A glutamate on a helix of the bacteriophage CII protein (from Pseudomonadota) marked the middle of this site, with an aspartate-bearing loop on one side and a largely hydrophobic helical patch on the other. The binder was an antibody Fv. All structures and outcomes described here were computed, and none was measured at the bench.

Target sequence: MFSKKGNSFPVGRDTLTDTEFAQVISSALKVEFGSARNSAKIIMQWTGVSQRTAKNWLSGANSPNGVHLILLARESNAVLKAMMLLAERPEMSLGASLFSLRRLLTETMAALDQVI

Starting Fv: VH: QVQLQQSDAELVKPGASVKISCKASGYTFTDYAMHWAKQKPEQGLEWIGYINLGRDVIKYNEKFKGKATLTADKSSSTAYMQLNSLTSEDSAVYFCKRGRITHWGQGTTLTVSS VL: DIQMTQSPASLSVSVGETVTITCRASENLLNLLAWYQQKQGKSPQLLVYAAKKLADGVPSRFSGSGSGTQYSLKINSLQSEDFGSYYCQHSLTSRYTFGGGTRLEIK

Computed backbone of the complex, before any changes:
């Protein structure tokens, strides 16, 4: 009888291992929050999970399930971009970046108009 | 035990074509994509493409599109890579590789000389 | 494509020394980075995946570290069987690329 080891070898259908997925989400959350010390609380607010679960996602000890991943992606462009990269659809995240740039330009033009 | 056995070294003339084989054993052939890579002597590795037999998907590095053609024979558990219009730039060791990060074949040395 | 820059290109060290090889990527790899060892005339063998996870059967003197765009492979107490070439590879997308390699020679 084999003990559970926390992850398995890749089964080779070109899928991520559990270990790899946990690292991707942890890395994406690090992009989202940087060194912010309230990141676990914000994740709790976004997802309804315990502080321990949020810290486990931040450290890469565990990964979110599908429901929690969707909730993270709603709130975090970094998580959404990581998901699109893993799905081999990076062009889908480009649209979000272009939308953000358009909003910044619109706001900048409005601010410039006020100074005239 | 997982084994990827590649065909023997090839010496060919410029302009010819060659077909390198990779026979898989020790696992269910269609459960994994077969990837191919190129390594010039004492240099880095380049990804060529993959064939996914379970999904009938073939994907190429754009650099090798038109140069390489990937096929497979499920009944013999053998993947193939054909290289066309050979030049000296194609002289290298070519590897088949099961999946993204697992087992490699032993390599096939291709020498293209005039 | 994601460019992978590996350093040093070659290294001469004695048995028992500690070696560090670095790999820099043009984009954040989200820790999807693997390290391979290739002995002369042989195929590459997986050492590390997910930046830090040691593949089964690999001695504990090997370790991976790093995040974002910069990663390292460390070999503690180097053994005579450790000489050869080492490569990093990103596994973030199916269009994976490799570092240029590090040739490790034992004095």
């Amino acid at each position: 009888m084999f003990s559970k080891k926390g992850n398995s070898f890749p089964v080779g259908r070109d899928t991520l291992t559990d270990t790899e997925f946990a690292q991707v989400i942890s890395s994406a959350l690090k992009v989202e929050f940087g060194s912010a010390r309230n990141s676990a609380k914000i994740i709790m607010q976004w997802t309804g999970v315990s502080q321990r679960t949020a810290k486990n996602w931040l450290s890469g000890a565990n990964s979110p399930n599908g429901v929690h991943l969707i909730l993270l992606a709603r709130e975090s462009n970094a998580v959404l971009k990581a998901m699109m990269l893993l799905a081999e659809r990076p062009e889908m995240s480009l649209g979000a970046s272009l939308f953000s740039l358009r909003r910044l330009l619109t706001e900048t033009m409005a601010a410039l108009d006020q100074v005239i | 035990q997982v084994q990827l056995q590649q065909s023997d070294a090839e010496l060919v003339k410029p302009g010819a074509s060659v077909k390198i084989s990779c026979k898989a054993s020790g696992y269910t052939f269609t459960d994994y994509a077969m990837h191919w890579a190129k390594q010039k002597p004492e240099q880095g590795l380049e990804w060529i493409g993959y064939i996914n037999l379970g999904r009938d998907v073939i994907k190429y590095n754009e650099k090798f599109k038109g140069k390489a053609t990937l096929t497979a024979d499920k009944s013999s558990s053998t993947a193939y890579m054909q290289l066309n219009s050979l030049t000296s730039e194609d002289s290298a060791v070519y590897f088949c590789k099961r999946g993204r990060i697992t087992h490699w074949g032993q390599g096939t040395t291709l020498t293209v000389s005039s | 494509d994601i460019q992978m820059t590996q350093s040093p290109a070659s290294l001469s060290v004695s048995v028992g020394e500690t070696v560090t090889i670095t790999c820099r990527a043009s984009e954040n790899l989200l820790n999807l980075l693997a390290w391979y060892q290739q002995k002369q005339g042989k195929s590459p063998q997986l050492l590390v995946y997910a930046a830090k996870k040691l593949a089964d059967g690999v001695p504990s003197r090997f370790s991976g570290s790093g995040s974002g765009t910069q990663y390292s492979l460390k070999i503690n107490s180097l053994q005579s069987e450790d000489f050869g070439s080492y490569y990093c590879q990103h596994s973030l997308t199916s269009r994976y690329t490799f570092g240029g390699g590090t040739r490790l020679e034992i004095k």

Numbering is sequential along each chain, not an antibody scheme. Antibody residues carry VH or VL, and all others belong to the target.

In the starting model, VH Arg100 formed a salt bridge with that glutamate, Glu20, and reached the loop at Asp14. VL CDR-L1 lay across the helices around Val24, while VH Lys59 and VL Ser94 met Glu88. Each design was compared with its parent sequence, the best found up to that point.

## Design 1: VH Y32M, VH H35Y

Set against the starting sequence, the VH Y32M and H35Y variant was predicted to bind less well. In CDR-H1, VH Tyr32 had rested on Gly12 and VH His35 had grazed Asp14. The variant could not be placed reliably on the target, so neither mutation could be singled out. Both were dropped.

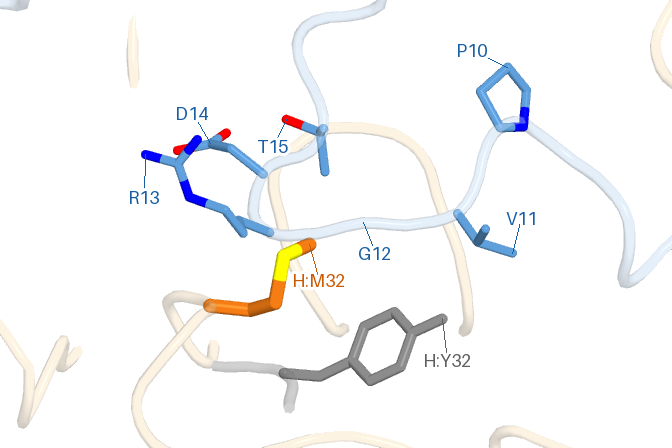
VH Y32M is shown near the target's Gly12, Arg13 and Asp14, with the old side chain gray, the new one orange and target residues blue. Only one of the repeated predictions is pictured each time, with dashes for its possible hydrogen bonds; only those that persist from model to model count as bonds in the text.

## Design 2: VL L30Y

VL L30Y was expected to improve binding. The CDR-L1 leucine had packed against Val24, Ser27 and Ala82, and tyrosine kept those partners while adding Ala28 and Leu85. Small residues such as alanine leave room for a flat ring, which probably covered the patch more fully. Elsewhere, VH Asp31 gained a backbone hydrogen bond to Arg13, and VL Ala50 lost its packing on Glu20. This became the parent sequence.

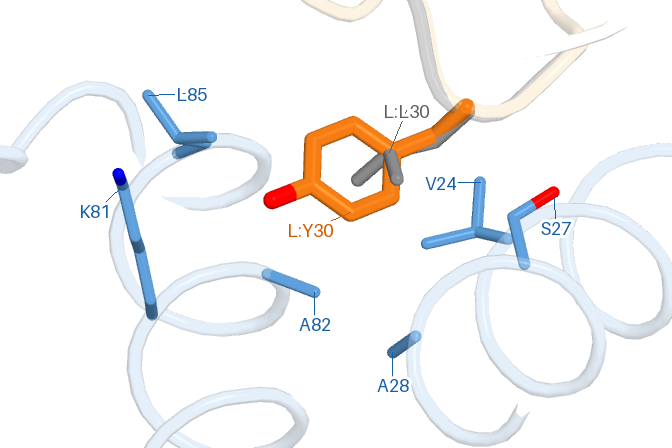
VL L30Y is shown with Val24, Ser27, Ala28, Ala82 and Leu85.

## Design 3: VH I101L, VL K53T

The predicted affinity conferred by VH I101L and VL K53T exceeded that of the parent sequence. In CDR-L2, VL Lys53 no longer had a consistent partner in the parent model, whereas threonine packed against Thr19, and VL Ala50 returned to Glu20. VH residue 101, in CDR-H3, only brushed Glu20 before and after. A compact side chain may have suited Thr19 better than a flexible lysine, though the mutations were not tested apart. Both were carried forward.

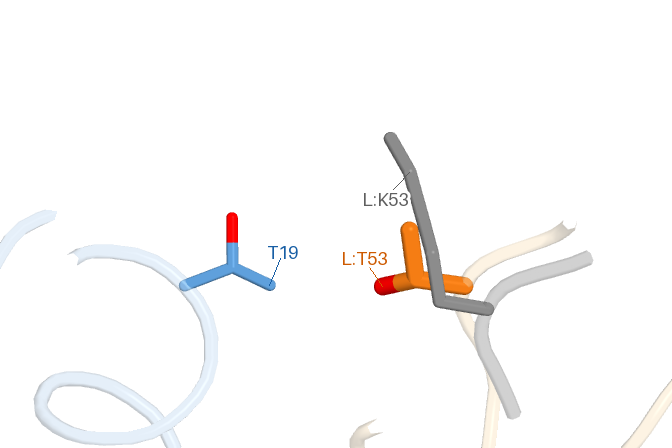
VL K53T is shown beside Thr19.

## Design 4: VH N52L, VL R95P

Against the parent sequence, VH N52L with VL R95P was predicted to make a better binder. Neither position made much contact itself: VH Leu52 in CDR-H2 skimmed Arg13 and Asp14, and VL residue 95 had no stable partner in either form. The rest of CDR-L3 gained contacts, with VL Leu92 and VL Thr93 packing on Leu85 and VL Tyr96 hydrogen bonding to Glu88. Proline may have favored a useful loop shape. The salt bridge from VH Lys59 to Glu88 and a backbone hydrogen bond between VL Tyr30 and Ser27 were lost, but the pair was kept.

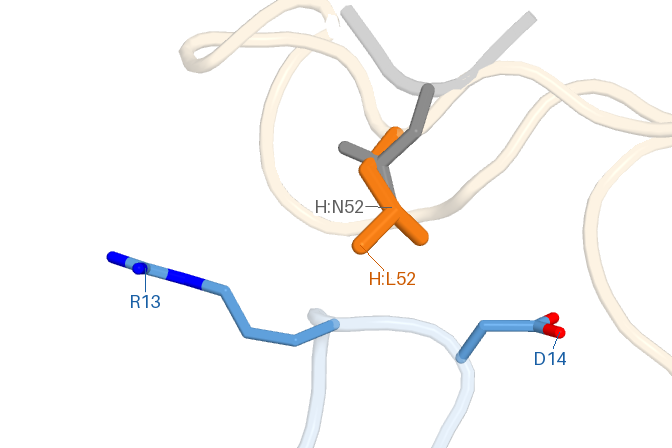
VH N52L is shown with Arg13 and Asp14.

## Design 5: VH R100V, VL Y49H

The main point about VH R100V with VL Y49H was that it greatly weakened the modelled interaction. VH Arg100 had packed on Asp14 and Leu16 and paired with Glu20, while the short, uncharged valine held no lasting contact. The framework residue VL Tyr49 had covered Thr19 and Glu20, but histidine only grazed Glu20. Both mutations thus removed support around the same glutamate, a plausible cause of the drop. The parent sequence stayed.

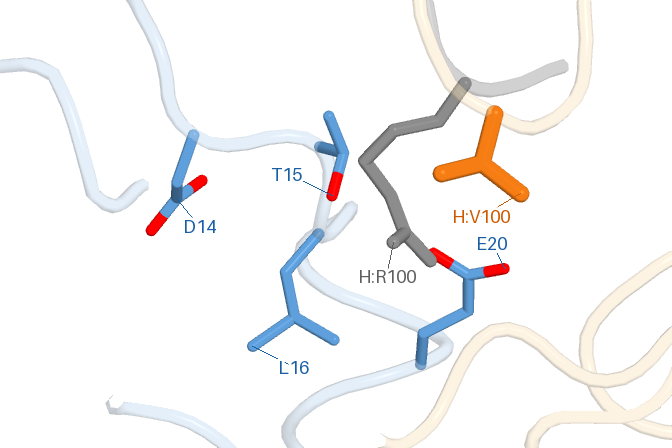
VH R100V is shown with Asp14, Thr15, Leu16 and Glu20.

## Design 6: VL L32D, VL T53S

VL L32D with VL T53S likely disfavored complex formation. VL Leu32 had sat against Leu16, Glu20 and Val24. Aspartate lost Leu16 and brought a negative charge close to Glu20, where repulsion would be expected. Serine, lacking threonine's methyl group, kept only slight contact with Thr19. VL Asn31 and VL Tyr49 also lost packing, and small gains nearby evidently did not compensate. Neither mutation was retained.

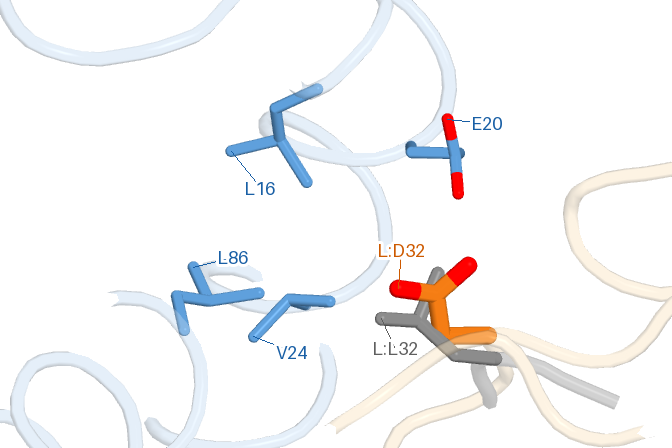
VL L32D is shown with Leu16, Glu20, Val24 and Leu86.

## Design 7: VH R100P, VL Y96H

When the VH R100P and VL Y96H variant was compared with the parent sequence, its computed binding was inferior. Proline packed on Thr15 but gave up the arginine's contacts, including the Glu20 salt bridge. VL His96 did not keep the tyrosine's hydrogen bond to Glu88, and VL Ser94 lost its backbone bond there, although VH Lys59 paired with Glu88 again. The missing charge at Glu20 may have contributed. The variant was set aside.

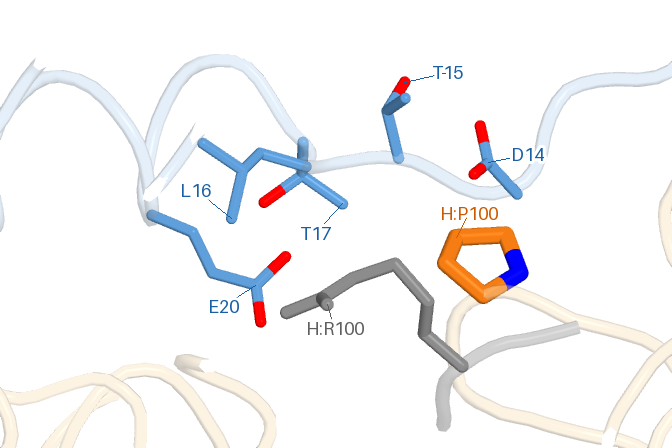
VH R100P is shown with Asp14, Thr15, Leu16, Thr17 and Glu20.

## Design 8: VH Y50N, VL Y96N

VH Y50N with VL Y96N was expected to strengthen binding. In CDR-H2, VH Tyr50 had scarcely reached Asp14, whereas asparagine hydrogen bonded to it, as suits an amide facing a carboxylate. VL Asn96 had no regular partner, and CDR-L3 lost its hydrogen bonds to Glu88 along with the packing of VL Thr93 on Leu85. The VH Lys59 salt bridge to Glu88 returned. The new polar contacts may have outweighed those losses, and both mutations entered the parent sequence.

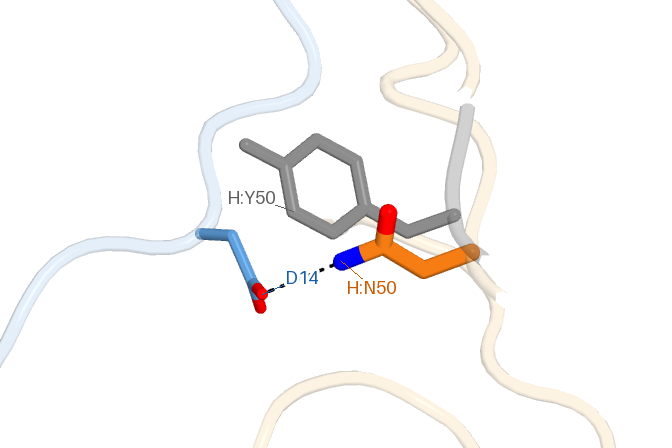
VH Y50N is shown beside Asp14.

## Design 9: VH L101F, VL Y30W

The modelled affinity with VH L101F and VL Y30W fell far short of the parent sequence's. VL Trp30 kept the tyrosine's partners and added Val31, and VH Phe101 packed on Glu20, which leucine had only brushed. VH Arg100 also gained hydrogen bonds to the loop backbone. These contacts did not explain the result; one or both larger rings may have fitted poorly. The pair was discarded.

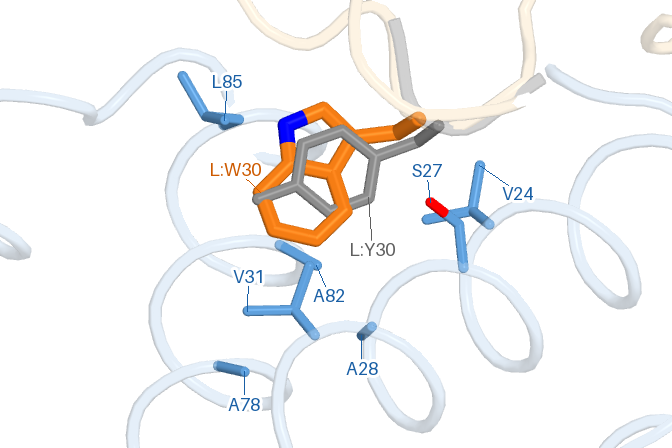
VL Y30W is shown with Val24, Ser27, Ala28, Val31, Ala82 and Leu85.

## Design 10: VH N50Y, VL Y30L

Relative to the parent sequence, VH N50Y with VL Y30L was predicted to give a poorer binder. Both restored starting residues. VH Tyr50 lost the hydrogen bond to Asp14 and only skimmed it and Glu88, while VL Leu30 no longer reached Ala28 or Leu85. This agreed with designs 2 and 8, without showing how much each position mattered. The parent sequence was unchanged.

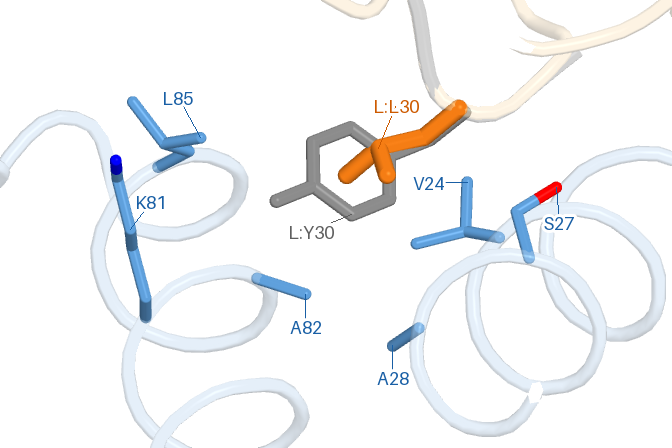
VL Y30L is shown with Val24, Ser27, Ala28, Ala82 and Leu85.

## Design 11: VH L52F, VH R100Y

The notable thing about VH L52F with R100Y was a sharply weaker predicted interaction. VH Tyr100 made a backbone hydrogen bond with Asp14 but could not replace the salt bridge to Glu20. VH Leu52 had by now settled on Gly12, and phenylalanine packed on Asp14 instead. CDR-H1 also lost its hold on Gly12 and Asp14, suggesting that the bulky rings disturbed how VH met the loop. Neither was kept.

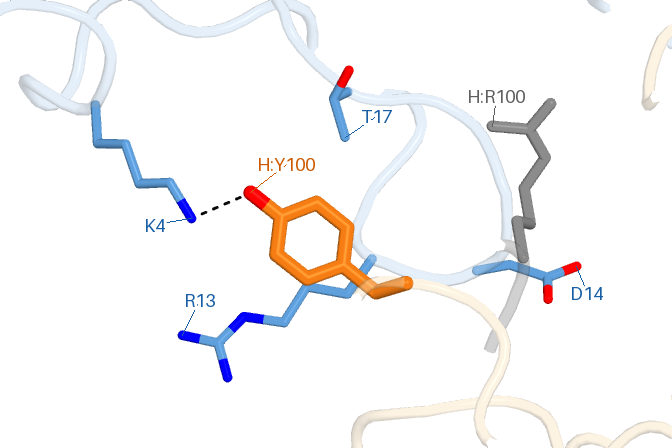
VH R100Y is shown with Lys4, Arg13, Asp14 and Thr17, with the old binder laid onto the new pose.

## Design 12: VH L101K, VL Y49L

VH L101K with VL Y49L likely disfavored complex formation, and strongly so. Although VH Leu101 had lain near Thr17 and Glu20, lysine found no stable partner. VL Leu49 kept Glu20 but lost Thr19, which the tyrosine ring had also covered. VH Arg100 gained loop contacts, including a salt bridge to Asp14, while VH His35 lost its packing and VH Asn50 its hydrogen bond there. Extra positive charge was apparently not enough to offset these losses, and the parent sequence stood.

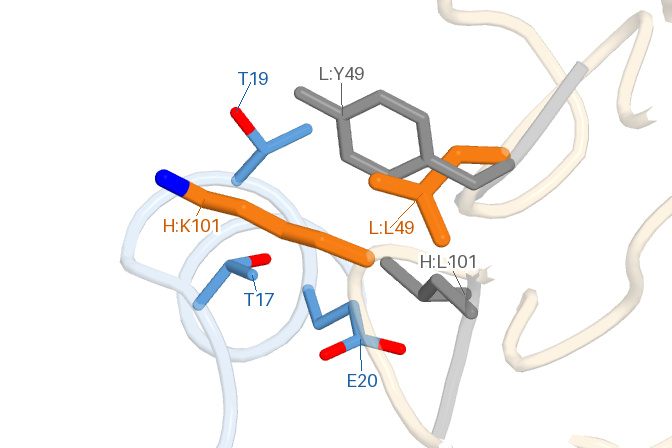
VL Y49L and VH L101K are shown with Thr17, Thr19 and Glu20.

## Design 13: VL Y30D, VL L32E

Set beside the parent sequence, the VL Y30D and L32E variant had far inferior predicted binding. VL Tyr30 and VL Leu32 had together covered the nonpolar surface from Leu16 to Leu85, and the variant yielded no dependable pose. Carboxylates would be costly to bury there, and one at VL position 32 would probably also repel Glu20. Both mutations were dropped.

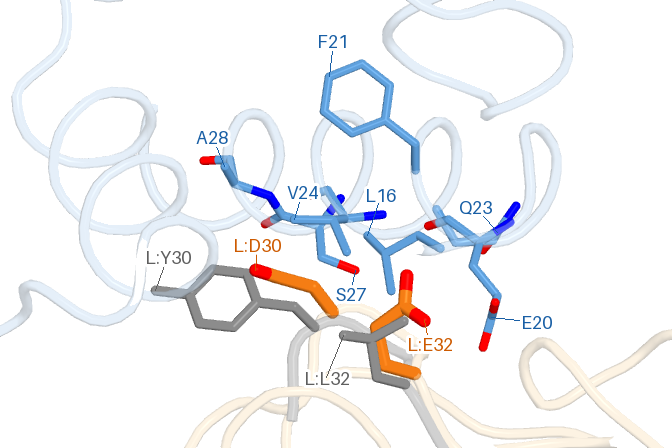
VL Y30D and L32E are shown near Leu16, Glu20, Val24, Ser27 and Ala28, with the variant laid onto the earlier design's pose.

## Design 14: VH R55F, VL Y30T

VH R55F with VL Y30T was expected to weaken binding greatly. VH Arg55 in CDR-H2 had made no consistent contact, whereas VL Tyr30 had spanned the helical patch. The variant's placement was too uncertain to assign new contacts. Threonine was probably too short to stand in for the ring, though an effect of the phenylalanine could not be excluded. The pair was not carried forward.

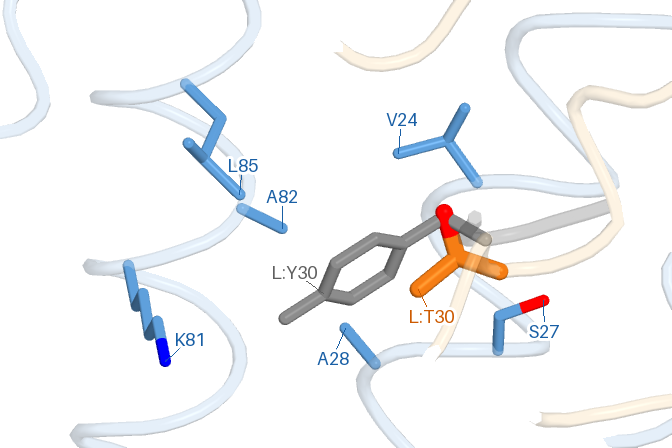
VL Y30T is shown near Val24, Ser27, Ala28, Ala82 and Leu85, with the variant laid onto the earlier design's pose.

## Design 15: VH L52N, VL Y30L

The computed affinity conferred by VH L52N and VL Y30L trailed that of the parent sequence. VH Asn52 traded leucine's packing on Gly12 for a hydrogen bond to its backbone, and VL Ala50 gained contact with Gln23. VL Leu30 again missed Ala28 and Leu85, which fitted the preference for tyrosine in design 2. The parent sequence was retained.

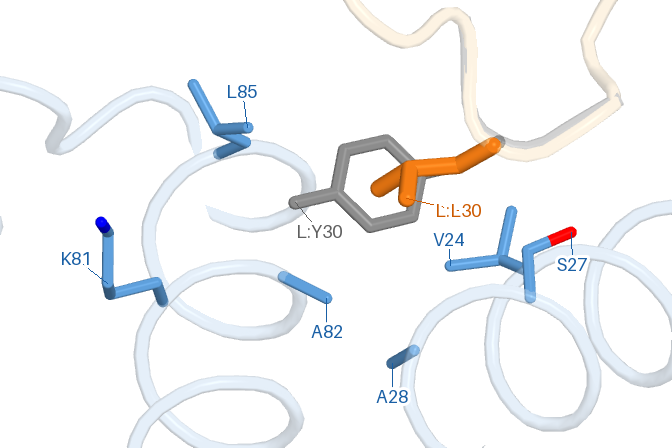
VL Y30L is shown against Val24, Ser27, Ala28, Lys81, Ala82 and Leu85.

## The final design and the target's preferences

Design 8 was the best overall, with a confidently modelled interface and predicted binding far better than at the start. It carried VH Y50N, N52L and I101L, and VL L30Y, K53T, R95P and Y96N.

Final Fv: VH: QVQLQQSDAELVKPGASVKISCKASGYTFTDYAMHWAKQKPEQGLEWIGNILLGRDVIKYNEKFKGKATLTADKSSSTAYMQLNSLTSEDSAVYFCKRGRLTHWGQGTTLTVSS VL: DIQMTQSPASLSVSVGETVTITCRASENLYNLLAWYQQKQGKSPQLLVYAAKTLADGVPSRFSGSGSGTQYSLKINSLQSEDFGSYYCQHSLTSPNTFGGGTRLEIK

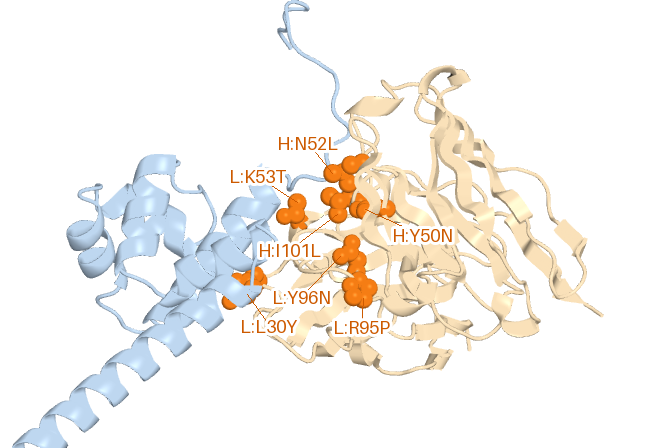
The final complex is shown with the target pale blue, the binder pale orange and side chains that differ from the start as orange spheres.

On the helical patch, the predictions favored tyrosine at VL position 30, reaching from Val24 to Leu85. This was the only mutation tested alone, so the other preferences rest on paired changes and contacts. Around Glu20, they favored arginine at VH position 100 for the salt bridge and leucine at VL position 32 for packing, with VL Tyr49 and VL Thr53 against Thr19. At the loop, they favored hydrogen bonds to Asp14 from VH His35 and VH Asn50, and VH Leu52 against Gly12. VL Asn31 at Gln23 and VH Lys59 at Glu88 completed the interface but were never varied.

The predictions argued against acidic residues at VL positions 30 and 32, and against replacing VH Arg100 or VL Tyr49. They also gave no support to larger rings at VL position 30 or VH positions 52 and 101, even where those rings added contacts.